Side-chain substitutions in a minibinder against a beta helix protein

We begin with a 78-residue minibinder that lays two of its strands along strands of its target, a right-handed beta helix domain-containing protein from Candidatus Lloydbacteria. Every structure and effect here comes from computation, and none has been confirmed by experiment.

The target sequence: MKKTMNGGFLDIFDFIVAPAAGDWYGIVVENGGFVDMSGFTIEYAGGLTTQVGGDKGGIKITGDVATSTIANALFDSNYQYGVHVTGGGTLTVSNTTFQNHTNGKTADYAAVYSGASLIGLSDIMFTNNTKWDIRGAGAYTISCTNCGTPVTNPDPL

The starting binder: MELIIRPYQDKEKDRSPPKIIDKATGEILPFKDKDGKPVAEIPRNENGEIVIKSFRKEDNEVIIEYKNPEDVTIIPLD

The predicted pose of the binder on its target:
Amino acid sequence: MKKTMNGGFLDIFDFIVAPAAGDWYGIVVENGGFVDMSGFTIEYAGGLTTQVGGDKGGIKITGDVATSTIANALFDSNYQYGVHVTGGGTLTVSNTTFQNHTNGKTADYAAVYSGASLIGLSDIMFTNNTKWDIRGAGAYTISCTNCGTPVTNPDPL
Amino acid sequence: MELIIRPYQDKEKDRSPPKIIDKATGEILPFKDKDGKPVAEIPRNENGEIVIKSFRKEDNEVIIEYKNPEDVTIIPLD
Repeated sequence: MKKTMNGGFLDIFDFIVAPAAGDWYGIVVENGGFVDMSGFTIEYAGGLTTQVGGDKGGIKITGDVATSTIANALFDSNYQYGVHVTGGGTLTVSNTTFQNHTNGKTADYAAVYSGASLIGLSDIMFTNNTKWDIRGAGAYTISCTNCGTPVTNPDPL
Repeated sequence: MELIIRPYQDKEKDRSPPKIIDKATGEILPFKDKDGKPVAEIPRNENGEIVIKSFRKEDNEVIIEYKNPEDVTIIPLD
């Protein structure tokens, strides 16, 4: 939203066209890489490209993840996935909200997807996500009072 | 302090690199490399994706570490 002050203040994220899910590709972490982020919002990620079939979202790890943490975050209005981990490893997510994630081109879109990683979730909120909050073959631990449960959306589109 | 990482759309180039925005002030912040230097070029692969080795926040700055440069096509921000 635009912030107006004496002399004018230009807010570039509010200028012409309202952003939408998939307006940028999101962050892709290479096989064996890691994430260590706290206090942030990622929104409108998950890019629609001609390289269809990518499992893109807010943050995608394209293989094994080195021990990683995400804390105090908001994943809002991203295409297909908030966090997607393809391989193994360990990711901890705490005090984080995943909301308003869309359907996508893959059948397994979800706010959190784990291919083989152990994902520790603590104090997580899932709100108004299309179809699935959590998917994949990876192991999960859930420790929170506000964690959502997987939900099948009647309209998967 | 919270950061917002999102697109902006007035650059004529669709799918432009995201901006890091200080939520409280609206200030646009640069990505930084592992040495704390502002990233002059955001590397992208042939699919236009920003592929990095590490993604972390330090002192309200987003620090990225690239994989080997010869594995990534670099697209200048201008």

In the binder's first strand, Leu3 and Ile5 make backbone hydrogen bonds with target Gly39, Thr41 and Glu43. In its third strand, Ile52, Lys53, Phe55 and Lys57 do the same with target Val28, Glu30, Phe34 and Asp36, while loops add contacts around the edges. Each mutant is built on the best design so far, the baseline, and compared with it.

1. We start with Gly48 to Ala, and the predicted verdict is an impaired binder. This loop glycine only grazes target Tyr25, and the mutant cannot be placed reliably, so there are no new contacts to read. Perhaps the loop needs a backbone shape that glycine adopts more easily.

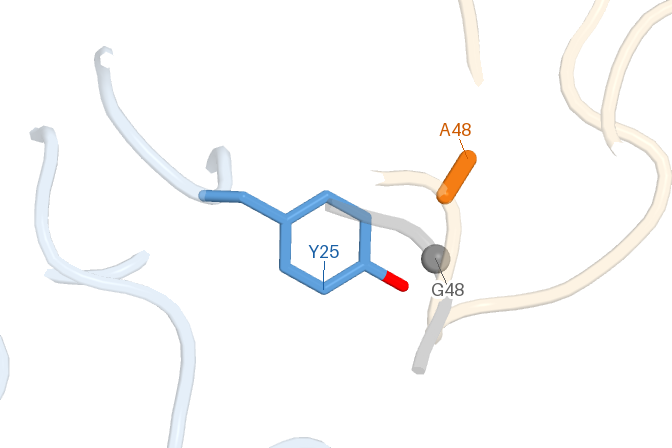
Gly48 to Ala near target Tyr25, with the old side chain in gray, the new one in orange and the target in blue. Each close-up shows one of several predicted models, with close polar atoms joined by dashes; the text goes by what most predictions agree on, which may be fewer bonds.

2. With Gln9 to Tyr, the modelled association seems to improve greatly. The glutamine, in a binder loop, merely brushes target Phe15, Val17 and Pro19, whereas tyrosine settles against Val17. Its ring may make better use of this nonpolar target loop, although one contact need not explain the whole gain. Tyr9 enters the baseline.

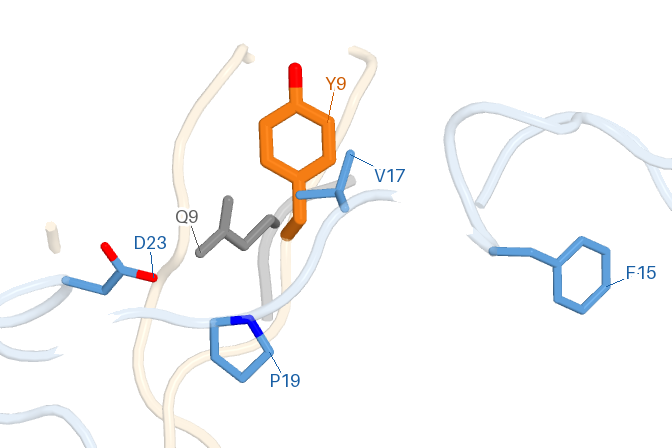
Gln9 to Tyr, with target Phe15, Val17, Pro19 and Asp23.

3. Predicted binding with Tyr9 to Trp and Asp78 to Asn worsens. The larger ring rests on target Pro19 instead of Val17, and binder Ile50 picks up target Trp24. Position 78, the binder's C-terminus, has no lasting contact in either form. The ring's relocation is a possible cause, but we cannot separate the two substitutions.

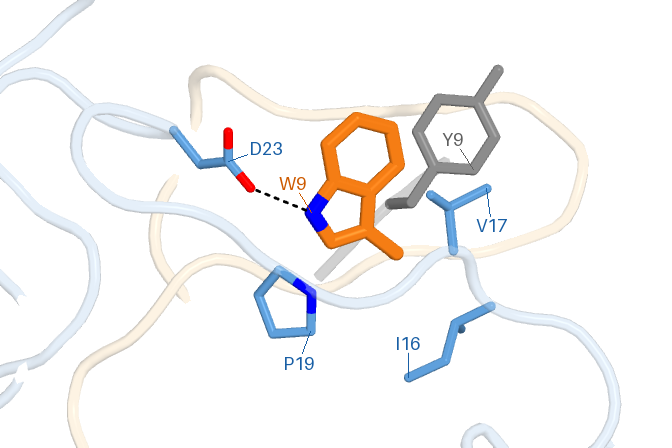
Tyr9 to Trp, with target Ile16, Val17, Pro19 and Asp23.

4. Arg6 to Glu brings a large loss of predicted affinity. From the first strand, the arginine lies against target Pro19 and forms a salt bridge with target Glu43. Glutamate still touches Glu43, but now two negative charges sit together. Trading attraction for repulsion is the likely explanation.

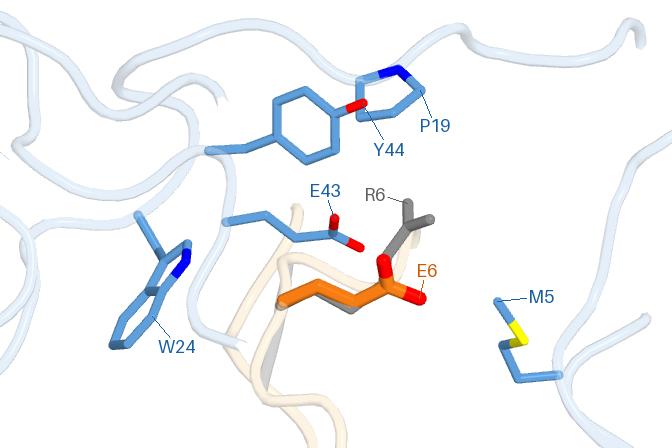
Arg6 to Glu, with target Pro19, Trp24, Glu43 and Tyr44.

5. As for Ser16 to Val with Lys57 to Val, this mutant is predicted to bind far more loosely. Loop position 16 goes from skimming target Trp24 to resting on target Asp23. Val57 keeps the lysine's contact with target Met37 but loses its hydrogen bonds to target Asp36, Ser38 and Gly39. The binder shifts, and its Phe55 leaves target Val35 and Ile59. The missing bonds may loosen the third strand, though either substitution could contribute.

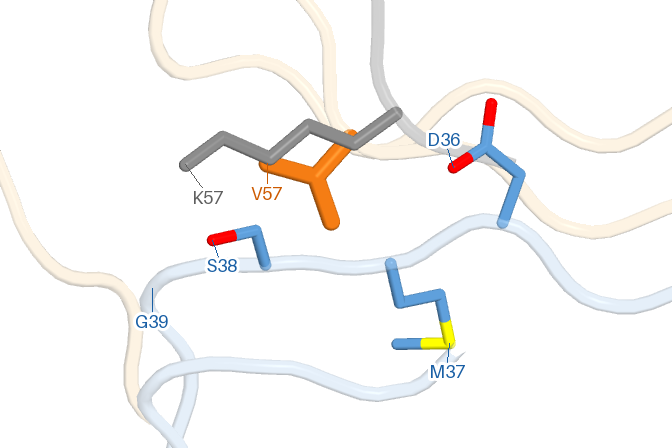
Lys57 to Val, with target Asp36, Met37, Ser38 and Gly39.

6. For Ile5 to Lys, the computed verdict is an impaired binder. The isoleucine nestles against target Trp24 and Ile42 while its backbone pairs with target Thr41 and Glu43. In the mutant the binder moves: Lys5 meets target Asp14, the first strand loses its pairing, and binder Ile21 bonds to target Thr41 instead. The original nonpolar site probably accommodates a charge poorly.

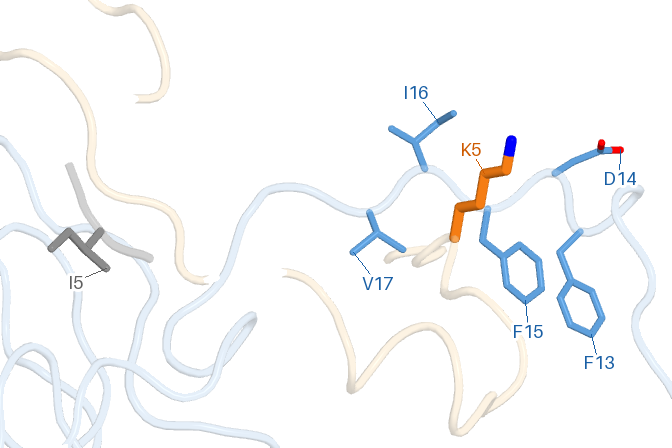
Ile5 to Lys, with the old binder laid onto the new pose near target Phe13, Asp14 and Phe15.

7. With Pro7 to Phe and Phe55 to Arg, the modelled association seems to deteriorate sharply. In the baseline, Pro7 sits against target Asp23, Trp24 and Tyr44, and Phe55 covers target Ile27, Val35, Met37 and Ile59. No dependable arrangement emerges for the mutant. A charge on that hydrophobic patch could be costly, as could a bulky ring in the proline's place.

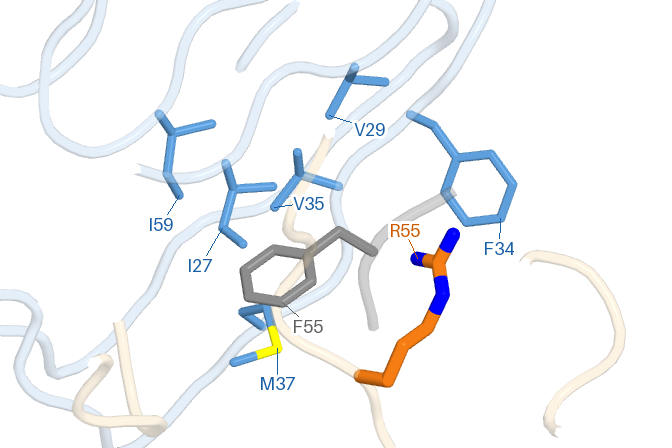
Phe55 to Arg, laid onto the earlier design's pose beside target Ile27, Val35, Met37 and Ile59.

8. Predicted binding with Leu3 to Gln and Phe55 to Tyr worsens greatly. Both original residues pair with the target through their backbones, and the mutant's placement is uncertain. Tyrosine adds only a hydroxyl, but burying it among nonpolar side chains may be unfavorable. The more polar residue at position 3 could equally be responsible.

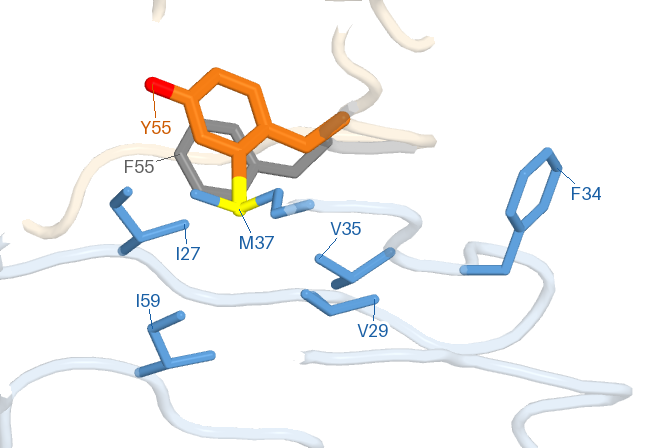
Phe55 to Tyr, with target Ile27, Val35, Met37 and Ile59.

9. Asp78 to Gln gives a loss of predicted affinity. Neither terminal residue touches the target consistently, and the contact that disappears is elsewhere, between binder Glu2 and target Gly39. The contacts offer no clear explanation.

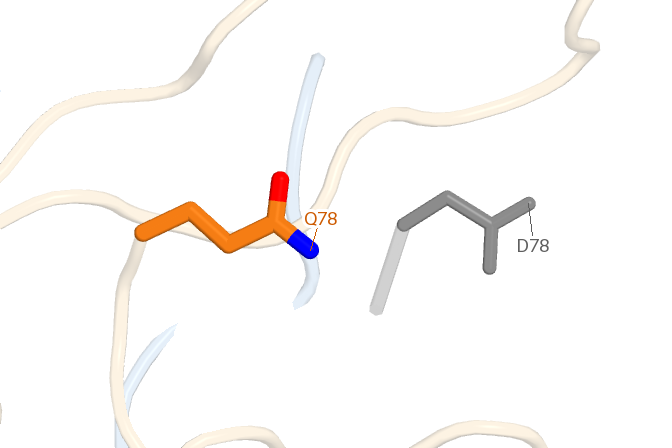
Asp78 to Gln, with the old binder laid onto the new pose and no target residue close enough to draw.

10. Turning to Leu3 to Met with Arg56 to Leu, we have a mutant expected to bind much more loosely. Leu3 pairs with target Gly39 and Thr41, and Arg56, in the third strand, lies across target Phe34 and Asp36. The mutant finds no convincing position. Removing a positive charge beside the aspartate may matter, but neither substitution is tested alone.

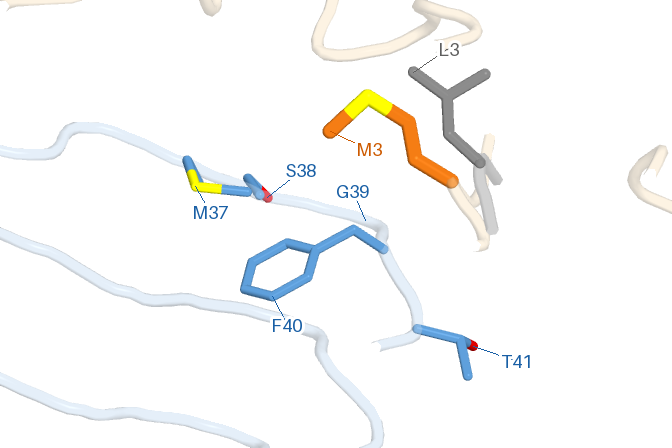
Leu3 to Met, with target Gly39, Phe40 and Thr41.

11. On Tyr9 to His, the predicted verdict is a weaker binder. Where tyrosine leans on target Val17, histidine only glances off target Ile16 and Val17. The loss may reflect reduced contact with this target loop.

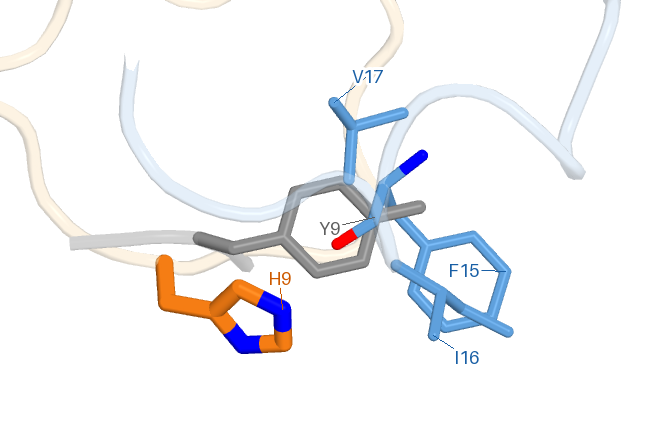
Tyr9 to His, with the old binder laid onto the new pose near target Phe15, Ile16 and Val17.

12. With Phe55 to Val, the computed association seems to deteriorate. Valine preserves the backbone bonds and still touches target Val35 and Met37, but no longer reaches target Ile27 or Ile59. Next door, binder Arg56 loses target Phe34, and binder Lys57 loses its bond to target Gly39. This suggests that the patch rewards reach as well as nonpolar character.

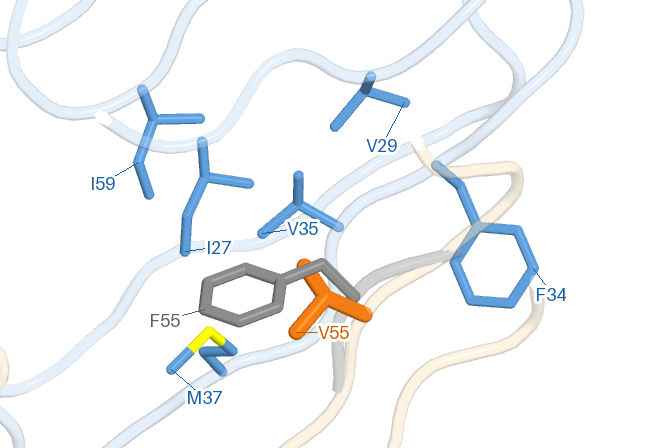
Phe55 to Val, with target Ile27, Val35, Met37 and Ile59.

13. Modelled binding with Lys57 to Tyr worsens sharply. The backbone bond to target Asp36 and the contact with target Met37 survive, but the hydrogen bonds to the backbone of target Ser38 and Gly39 vanish. Binder Glu2, Phe55 and Arg56 also shed contacts. Lysine's flexible, amine-tipped chain probably reaches backbone carbonyls that a stiff ring cannot.

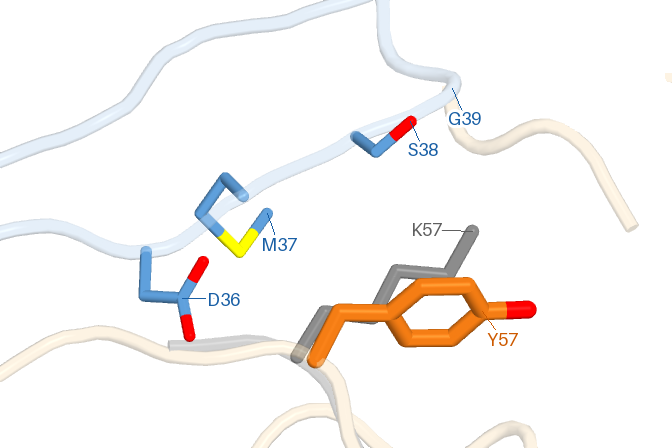
Lys57 to Tyr, with target Asp36, Met37, Ser38 and Gly39.

14. Pro7 to Tyr with Glu12 to Lys leads to a large loss of predicted affinity. Pro7 fits against target Asp23, Trp24 and Tyr44, while loop residue Glu12 has no regular partner. The mutant complex is too uncertain to interpret. Both mutants with an aromatic ring at position 7 fare badly, hinting at limited room, but each carries a second substitution.

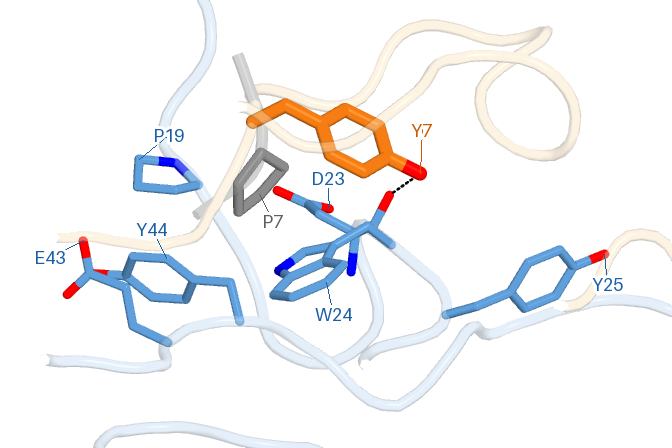
Pro7 to Tyr, with target Asp23, Trp24 and Tyr44.

15. As for Arg56 to Leu with Lys67 to Val, the prediction is much looser binding. Leu56 still touches target Phe34 and Asp36, and loop position 67 still touches target Glu30. Elsewhere, binder Lys53 gains target Gly32, and binder Glu49 stops packing against target Lys56. Each substitution removes a positive charge beside an acidic target residue, so the cost may be electrostatic.

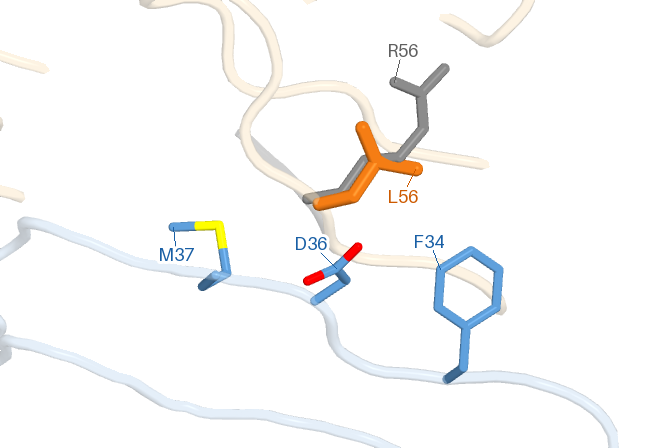
Arg56 to Leu, with target Phe34, Asp36 and Met37.

16. For Asp14 to Lys with Thr73 to Val, the predicted verdict is a greatly improved binder. Neither position, one in a loop and one in the fifth strand, holds a contact with the target before or after. Yet binder Leu3, Ile50 and Val62 now meet target Phe40, Trp24 and Met37, respectively, while binder Phe55 loses target Ile59 and binder Lys57 its bond to target Gly39. The effect may be indirect, through a less negative binder facing an acidic target or through a steadier strand. We cannot credit either substitution alone, and both enter the baseline.

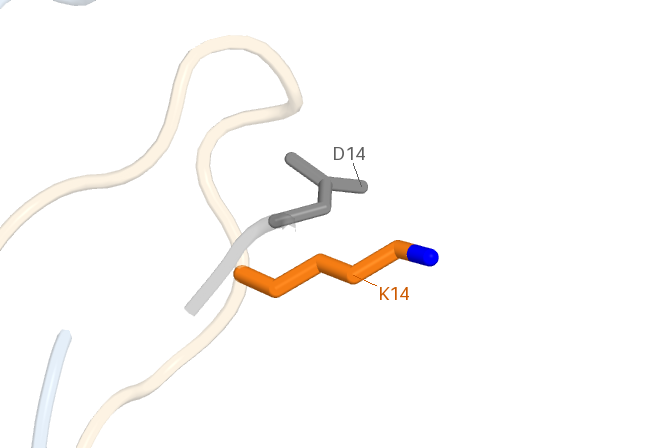
Asp14 to Lys, with the old binder laid onto the new pose and no target residue close enough to draw.

17. With Tyr9 to Asn, the modelled association seems to hold. In this baseline, tyrosine lies against target Pro19 and Asp23 rather than Val17, and asparagine retains the Pro19 contact. A ring therefore appears dispensable in this setting. The baseline keeps Tyr9.

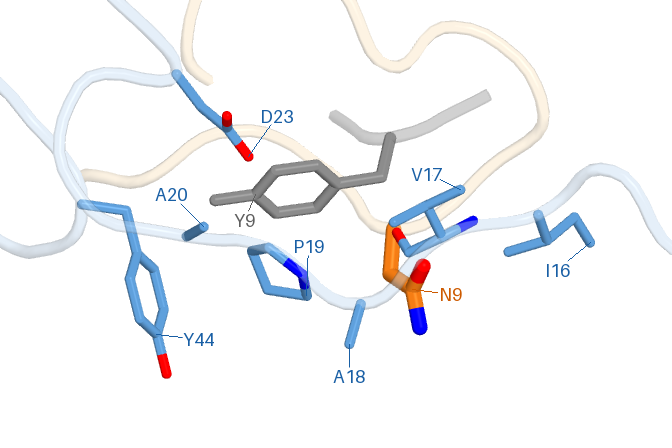
Tyr9 to Asn, with target Val17, Pro19 and Asp23.

18. Predicted binding with Lys53 to Arg and Lys57 to Gly worsens greatly. Lys53 touches target Glu30 and Gly33 and pairs with target Phe34, while Lys57 engages target Asp36, Met37 and Ser38. The mutant cannot be positioned with any confidence. Glycine removes the side chain and may slacken the strand, though the bulkier arginine could also contribute.

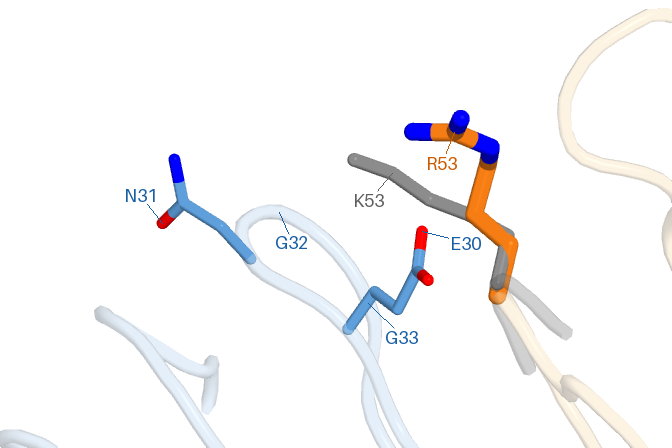
Lys53 to Arg, with target Glu30, Asn31, Gly32 and Gly33.

The best design overall is mutant 16, carrying Gln9 to Tyr, Asp14 to Lys and Thr73 to Val. It is predicted to bind far better than the starting design, and its interface is modelled with confidence.

Its sequence: MELIIRPYYDKEKKRSPPKIIDKATGEILPFKDKDGKPVAEIPRNENGEIVIKSFRKEDNEVIIEYKNPEDVVIIPLD

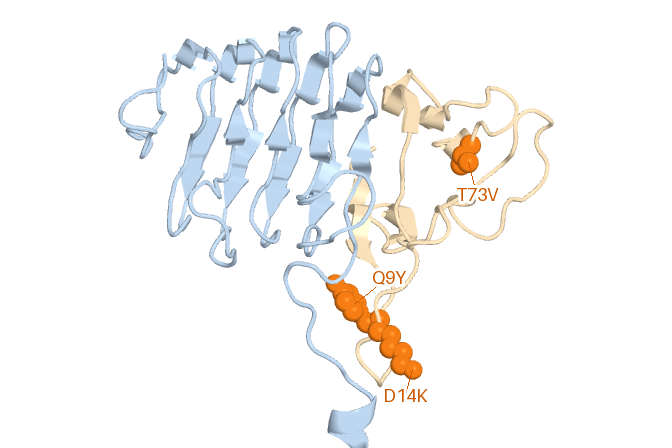
The whole final complex, with the target in pale blue, the binder in pale orange and the side chains of binder Tyr9, Lys14 and Val73 as orange spheres.

So what does this target want? The predictions favor keeping the binder's first and third strands paired with the target backbone. In the first, they favor nonpolar Ile5 against target Trp24 and Ile42, positive Arg6 beside target Glu43 and, less certainly, compact Pro7. In the third, they favor large, nonpolar Phe55 over target Ile27, Val35 and Met37, and Lys57 donating a hydrogen bond to the backbone at target Ser38. Positive charges at binder positions 56 and 67 also look useful, though that evidence comes from paired substitutions.

The predicted gains lie outside those two strands. Tyrosine suits binder position 9, with asparagine doing about as well in the final setting, and Lys14 and Val73 help as a pair. The predictions argue against a charge at binder position 5, an acid at 6, a small side chain at 55 and replacing Gly48 or Lys57.